# Mutating a minibinder against an MPN domain-containing protein

Target, an MPN domain-containing protein from Chloroflexota (possibly a single domain of it): MLKISKQVGDRLISHALEESPNECCGLLLGQAGNDYPEITEIREITNIVNSPTRYQMDPQEYVNAWQESERRSLDVIACYHSHTRGANRFSETDRRLALENGWIDFPFVLVVLHDKVNPKILAFNVDSSGKVEEITVELI

Starting minibinder: MKEEIKKIRESLENLIKDVKEYAKEKGISFAEAFEIIFMGKKEKIKELIEKAKEKGSKSLVRLFGGLHMIAEQLKELKEEKEKEKQ

Modelled complex:
């Protein structure tokens, strides 16, 4: 289970809509302790490829977000990106990169705008065997 | 233990400084320089990740993992654009 504050959930959807038809991306910060990590803050990161089918986080903004999290004693809990046309699933490319780069047991949040009237927030995890598991998202 | 984590953070800050200096010297974007420097120092990055794991710093492991993933994605994008020009 991944707990996301309602404020961050609203901002995730707004960010995805603002950047549509291009994909958006960023980082989700909060408290990793205990059994259920809780996301309380969002850091929007520029998608430097400006594409409706691909995202690429700006590396300097990524470093800046990490440095801010360290200064504020927050944990980086998850990354996110949006799908403006794609399926409600974590892509095979995303799975491969996560596995190859050792990003295991690190939540990936997906904002789906297939239906802009009914956007969805989904979350996924890649385990050590390369299996993708959907994580239950609870807006709090 | 905190001293070793501090040294790992300092190593990253030095790498970021190298990226900034390289971008300025070559007149290229931070992202282009980032890919070059981080892909050129793969073994050092792997060592830093292993040290972060040994010290139990999930935050640093996630940070380096994300940086490595960004560098690989940038390399793939560069290779795709080169193929499109052929």

All structures and binding effects here are predictions from evaluating modelled interfaces, not measurements.

## Helix 3 near target Q56 and N101

The first mutant, L74Q, altered a binder leucine that rested against target Q56. It was predicted to be neutral, so the starting design remained the parent on which mutants were built. Glutamine kept the contact and hydrogen-bonded to Q56, suggesting that either polar or nonpolar side chains can serve here.

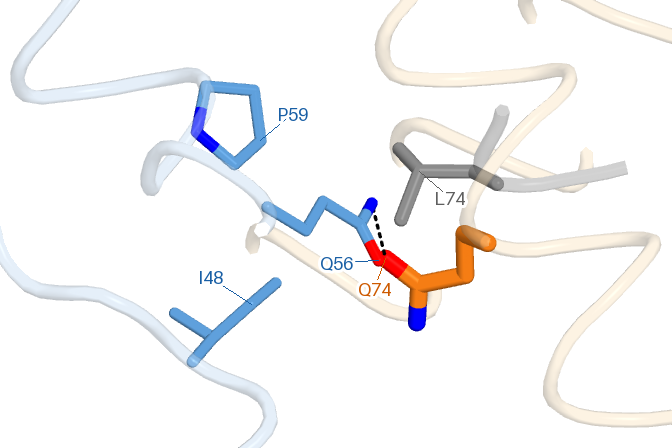
L74Q with target I48, Q56 and P59, showing the old side chain in gray, the new one in orange and target residues in blue. Dashes in these pictures mark polar contacts in a single prediction; the text goes by what most predictions agree on, which may be fewer bonds.

E72F replaced a glutamate that only grazed target N101. This too was predicted to be neutral. The ring lay against target L97, but binder Q73 lost contact with target Q56, perhaps offsetting the gain.

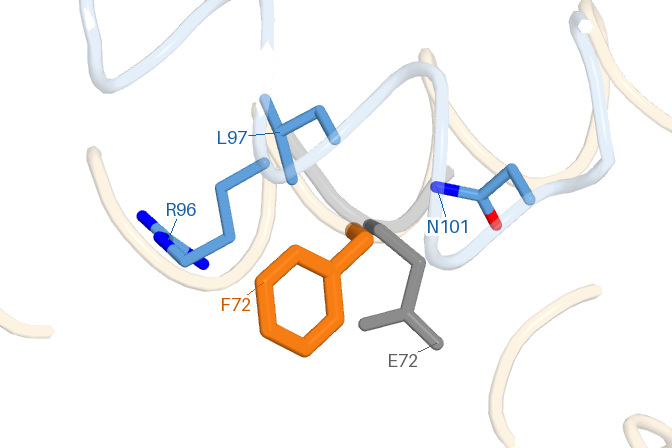
E72F with target R96, L97 and N101.

Binder E76 had no consistent partner on the target, and E76Q removed its charge. The computed effect was negligible. Glutamine merely brushed target R96, leaving the interface much as before.

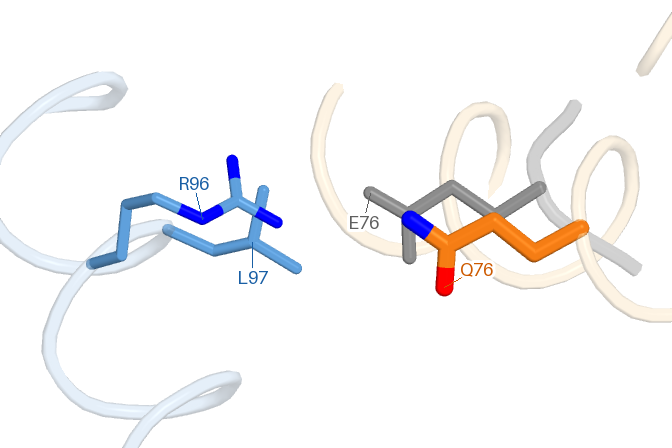
E76Q with target R96 and L97.

E72K reversed the charge of the glutamate near target N101 and was predicted to be neutral. Lysine formed a salt bridge with target E100, while binder L77 lost contact with target R54. Salt bridges often add little, because both charges must give up some hydration.

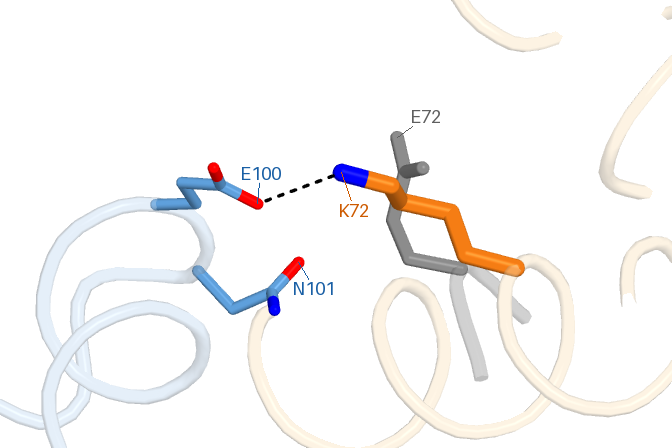
E72K with target E100 and N101.

## Helix 1 and both ends of helix 3

In helix 1, I16V shortened the isoleucine lying against target V63. No real change was predicted. Valine still reached V63, so the missing methylene was apparently dispensable.

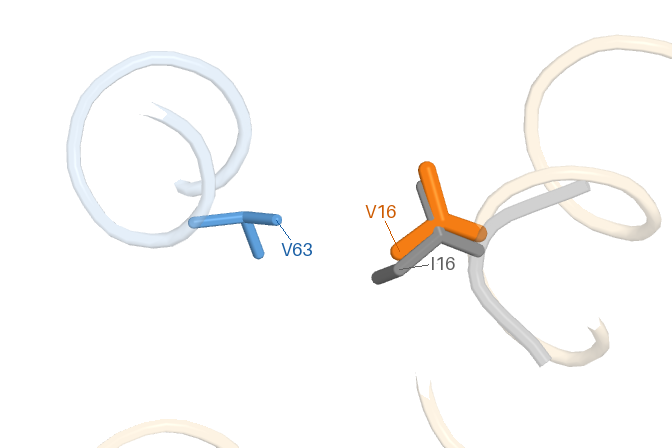
I16V with target V63.

Q73E put a charge on a helix 3 residue that contacted target Q56. The mutant was computed to be on a par with the parent. Glutamate touched both Q56 and target L97 but sat near the like-charged target D94, and repulsion may have cancelled any benefit.

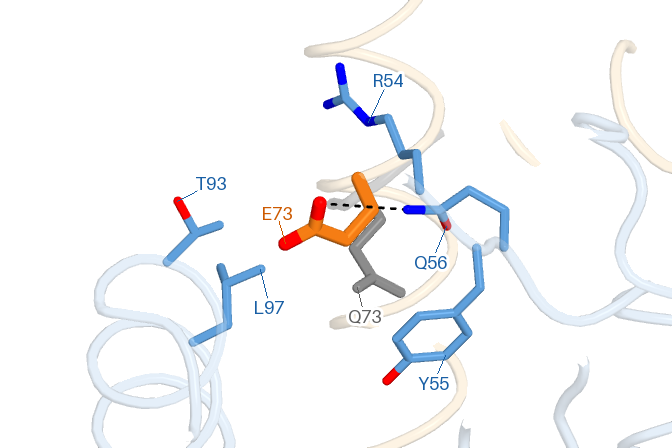
Q73E with target R54, Y55, Q56, T93 and L97.

I16R placed a long, charged side chain at the contact with target V63. The prediction was again neutral. Arginine kept that contact and hydrogen-bonded to target N64 and Q67. With valine also tolerated, touching V63 may be all this position needs to do.

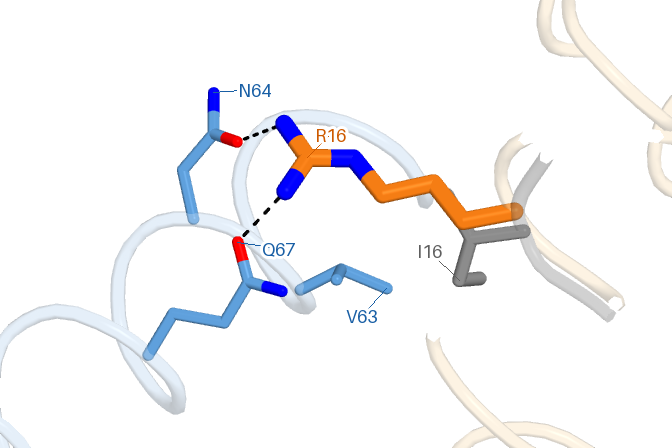
I16R with target V63, N64 and Q67.

L60Y enlarged a leucine near the start of helix 3 that only skimmed target W66. It was predicted to be neutral. Tyrosine hydrogen-bonded to target E70, but a backbone hydrogen bond between binder R62 and target Y62 disappeared, possibly making an even trade.

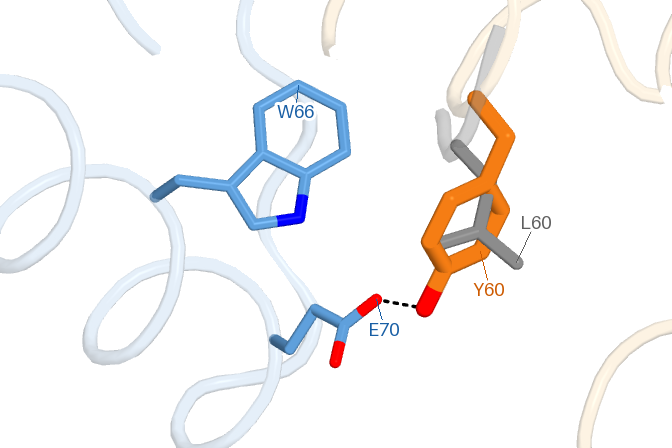
L60Y with target W66 and E70.

E76L made the unpartnered glutamate hydrophobic, with little computed effect. Leucine made only marginal contact with target T93 and probably buried too little surface to matter. Like the earlier mutations, it was not kept.

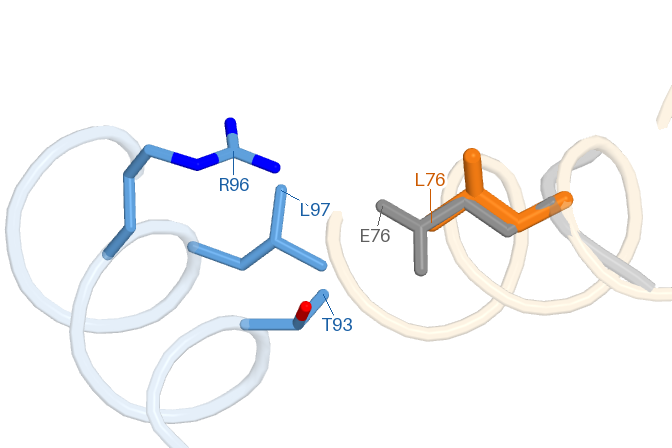
E76L with target T93, R96 and L97.

## Helix 3 facing target Y62 and W103

Binder I70 nestled among target M57, P59 and Y62. Its mutation, I70P, was predicted to be strongly deleterious. Proline gave up these contacts, instead touching target Q56 and forming a backbone hydrogen bond with it. Lost hydrophobic packing is a likely cause, as is distortion of the helix, since proline lacks a backbone NH.

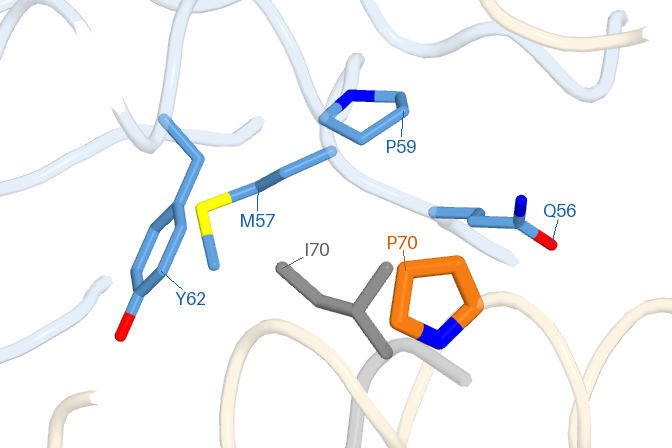
I70P with target Q56, M57, P59 and Y62.

G66D added a side chain where glycine had hardly reached target Y62 and W103. It was computed to be favorable, and this mutant became the parent. Aspartate lay against both rings and hydrogen-bonded to Y62, while binder V61 gained contact with target F106. It probably filled a gap and supplied an acceptor suited to these aromatic residues, both of which can donate hydrogen bonds.

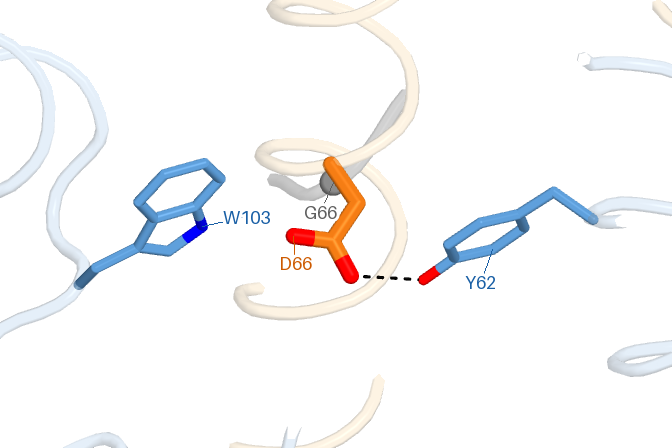
G66D with target Y62 and W103.

L63F enlarged a leucine in contact with target Y62 and W66. The result was computed to be unfavorable, and leucine stayed. Phenylalanine kept both partners and added target V63, but binder R62 lost a hydrogen bond to the backbone of target P107. The bulkier ring may have shifted the helix: more contacts need not mean a better fit.

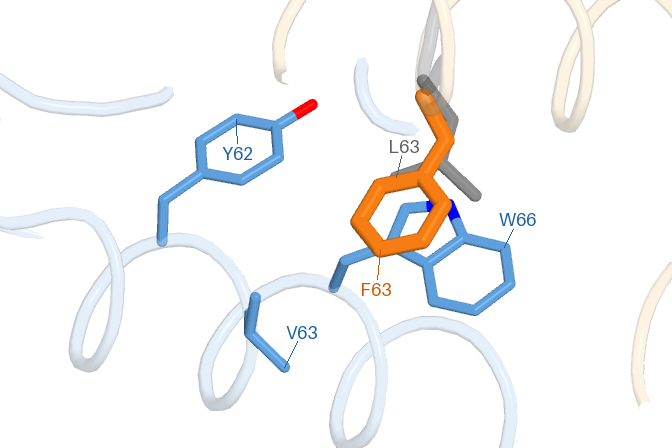
L63F with target Y62, V63 and W66.

G65E replaced a glycine lying just within reach of target N101 and W103. Predicted to be deleterious, it was dropped. Glutamate only grazed target N101 and G102, and binder V61, R62 and H68 lost interactions with target F106, P107 and N101, respectively. There may be little room for a long, charged side chain beside this loop.

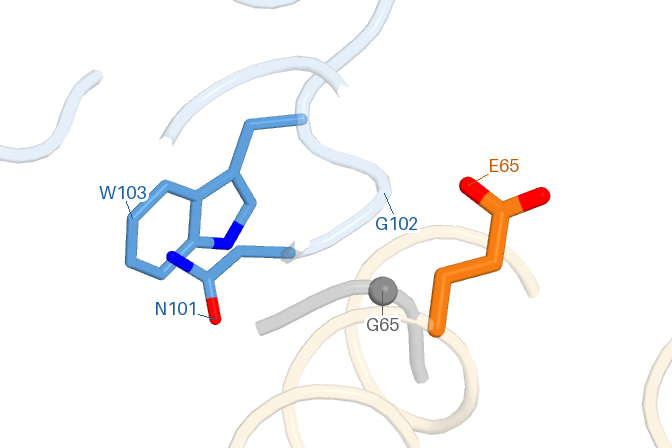
G65E with target N101, G102 and W103.

H68L removed a histidine that hydrogen-bonded to target N101. The mutation was predicted to be beneficial and joined G66D in the parent. Leucine rested against N101, while binder D66 gained a hydrogen bond to target W103, and binder M69 and E72 gained contacts with target A98 and L97. Leucine favors helices and may have let this segment settle more snugly, outweighing the lost bond.

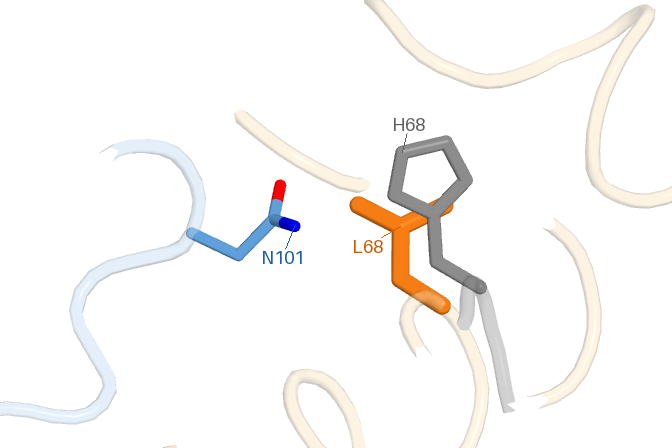
H68L with target N101.

## Helix 3 from target D75 to R96

S59R lengthened a serine that scarcely reached target D75. It was computed to be favorable and was carried forward with G66D/H68L. Arginine formed a salt bridge with D75 and a hydrogen bond to the backbone of target L74. Elsewhere, binder K42 and E72 gained hydrogen bonds to target N101. Arginine's reach and multiple donors probably helped secure this end of the helix.

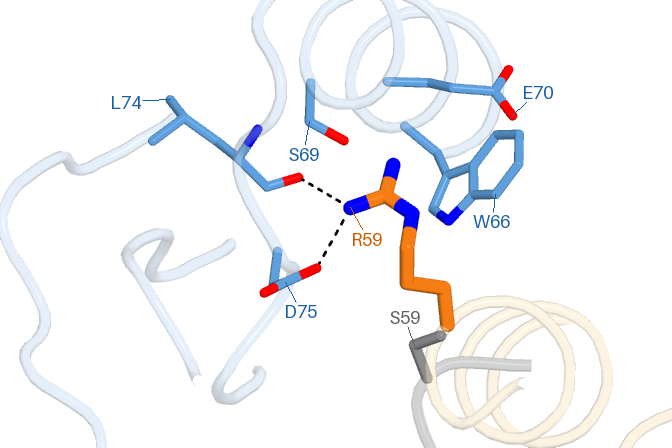
S59R with target W66, S69, E70, L74 and D75.

Binder R62 hydrogen-bonded to the backbone of target I77 and P107 and lay against target A78 and F106. R62M was predicted to be highly deleterious and was discarded. Methionine made nonpolar contacts with target V76, W103 and F106, but its side chain cannot donate hydrogen bonds. This site likely needs a donor for the target's backbone carbonyls.

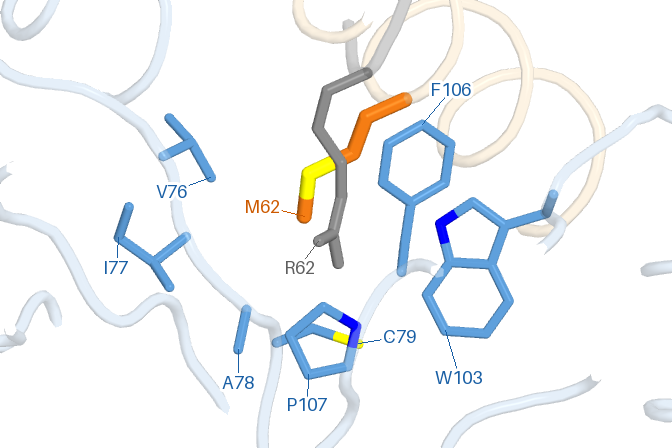
R62M with target V76, I77, A78, C79, W103, F106 and P107.

D66G restored the original glycine in place of the aspartate that hydrogen-bonded to target Y62 and W103. The reversion was computed to be unfavorable, so D66 was retained. Glycine again had only slight contact with the rings, and binder R9 and L12 lost their packing against target W66. Aspartate thus appeared to contribute both before and after H68L/S59R were added.

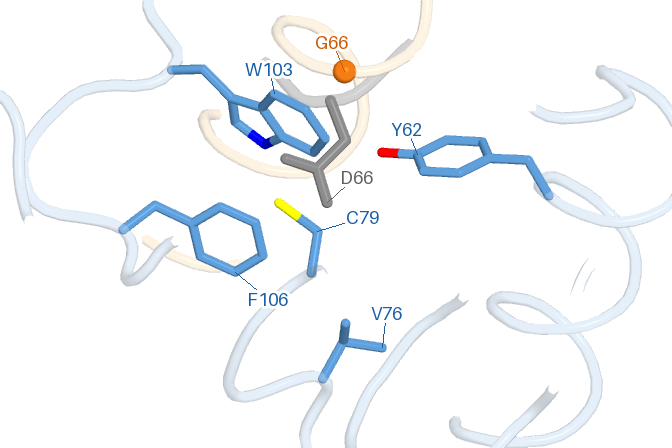
D66G with target Y62, V76, C79, W103 and F106.

E76T replaced a glutamate that, in this parent, touched target T93 and formed a salt bridge with target R96. The mutant was computed to be strongly unfavorable. Threonine found no lasting partner, and binder R9 and L60 lost contact with target W66. E76Q and E76L had been neutral in the starting design, where that bridge was absent, so the position may have gained importance as the interface changed. Threonine, being β-branched, also suits a helix less well than glutamine or leucine.

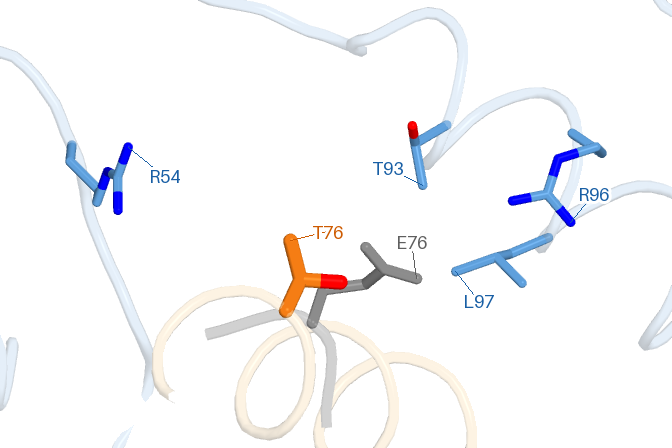
E76T with target R54, T93, R96 and L97.

## The whole interface

The best design overall was S59R/G66D/H68L. It was predicted to be much more favorable than the starting design, and its interface was modelled with confidence.

Final sequence: MKEEIKKIRESLENLIKDVKEYAKEKGISFAEAFEIIFMGKKEKIKELIEKAKEKGSKRLVRLFGDLLMIAEQLKELKEEKEKEKQ

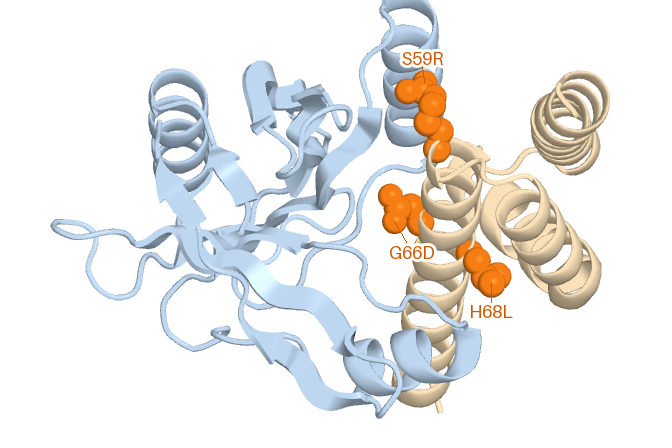
The final complex, with the target in pale blue, the binder in pale orange and the S59R/G66D/H68L side chains as orange spheres.

The predictions favor a binder whose helix 3 combines hydrophobic packing with well-placed polar groups. They favor arginine at 59 for target D75 and the L74 backbone, arginine at 62 for the target backbone at I77 and P107, and aspartate at 66 for target Y62 and W103. Leucine is preferred to histidine at 68, beside target N101, and glutamate to threonine at 76 once it pairs with target R96.

Among the nonpolar contacts, the models support isoleucine at 70 against target M57, P59 and Y62, and leucine at 63 against target W66. Binder L12, F30, F34 and M69 also covered hydrophobic target surface, though they were never mutated. Positions 16, 60, 72, 73 and 74 tolerated the substitutions tried in the starting design, where extra hydrogen bonds or a salt bridge brought no clear predicted gain.

The predictions argue against proline at 70, an aromatic ring at 63, glutamate at 65, and the removal of the polar groups that anchor positions 62 and 66.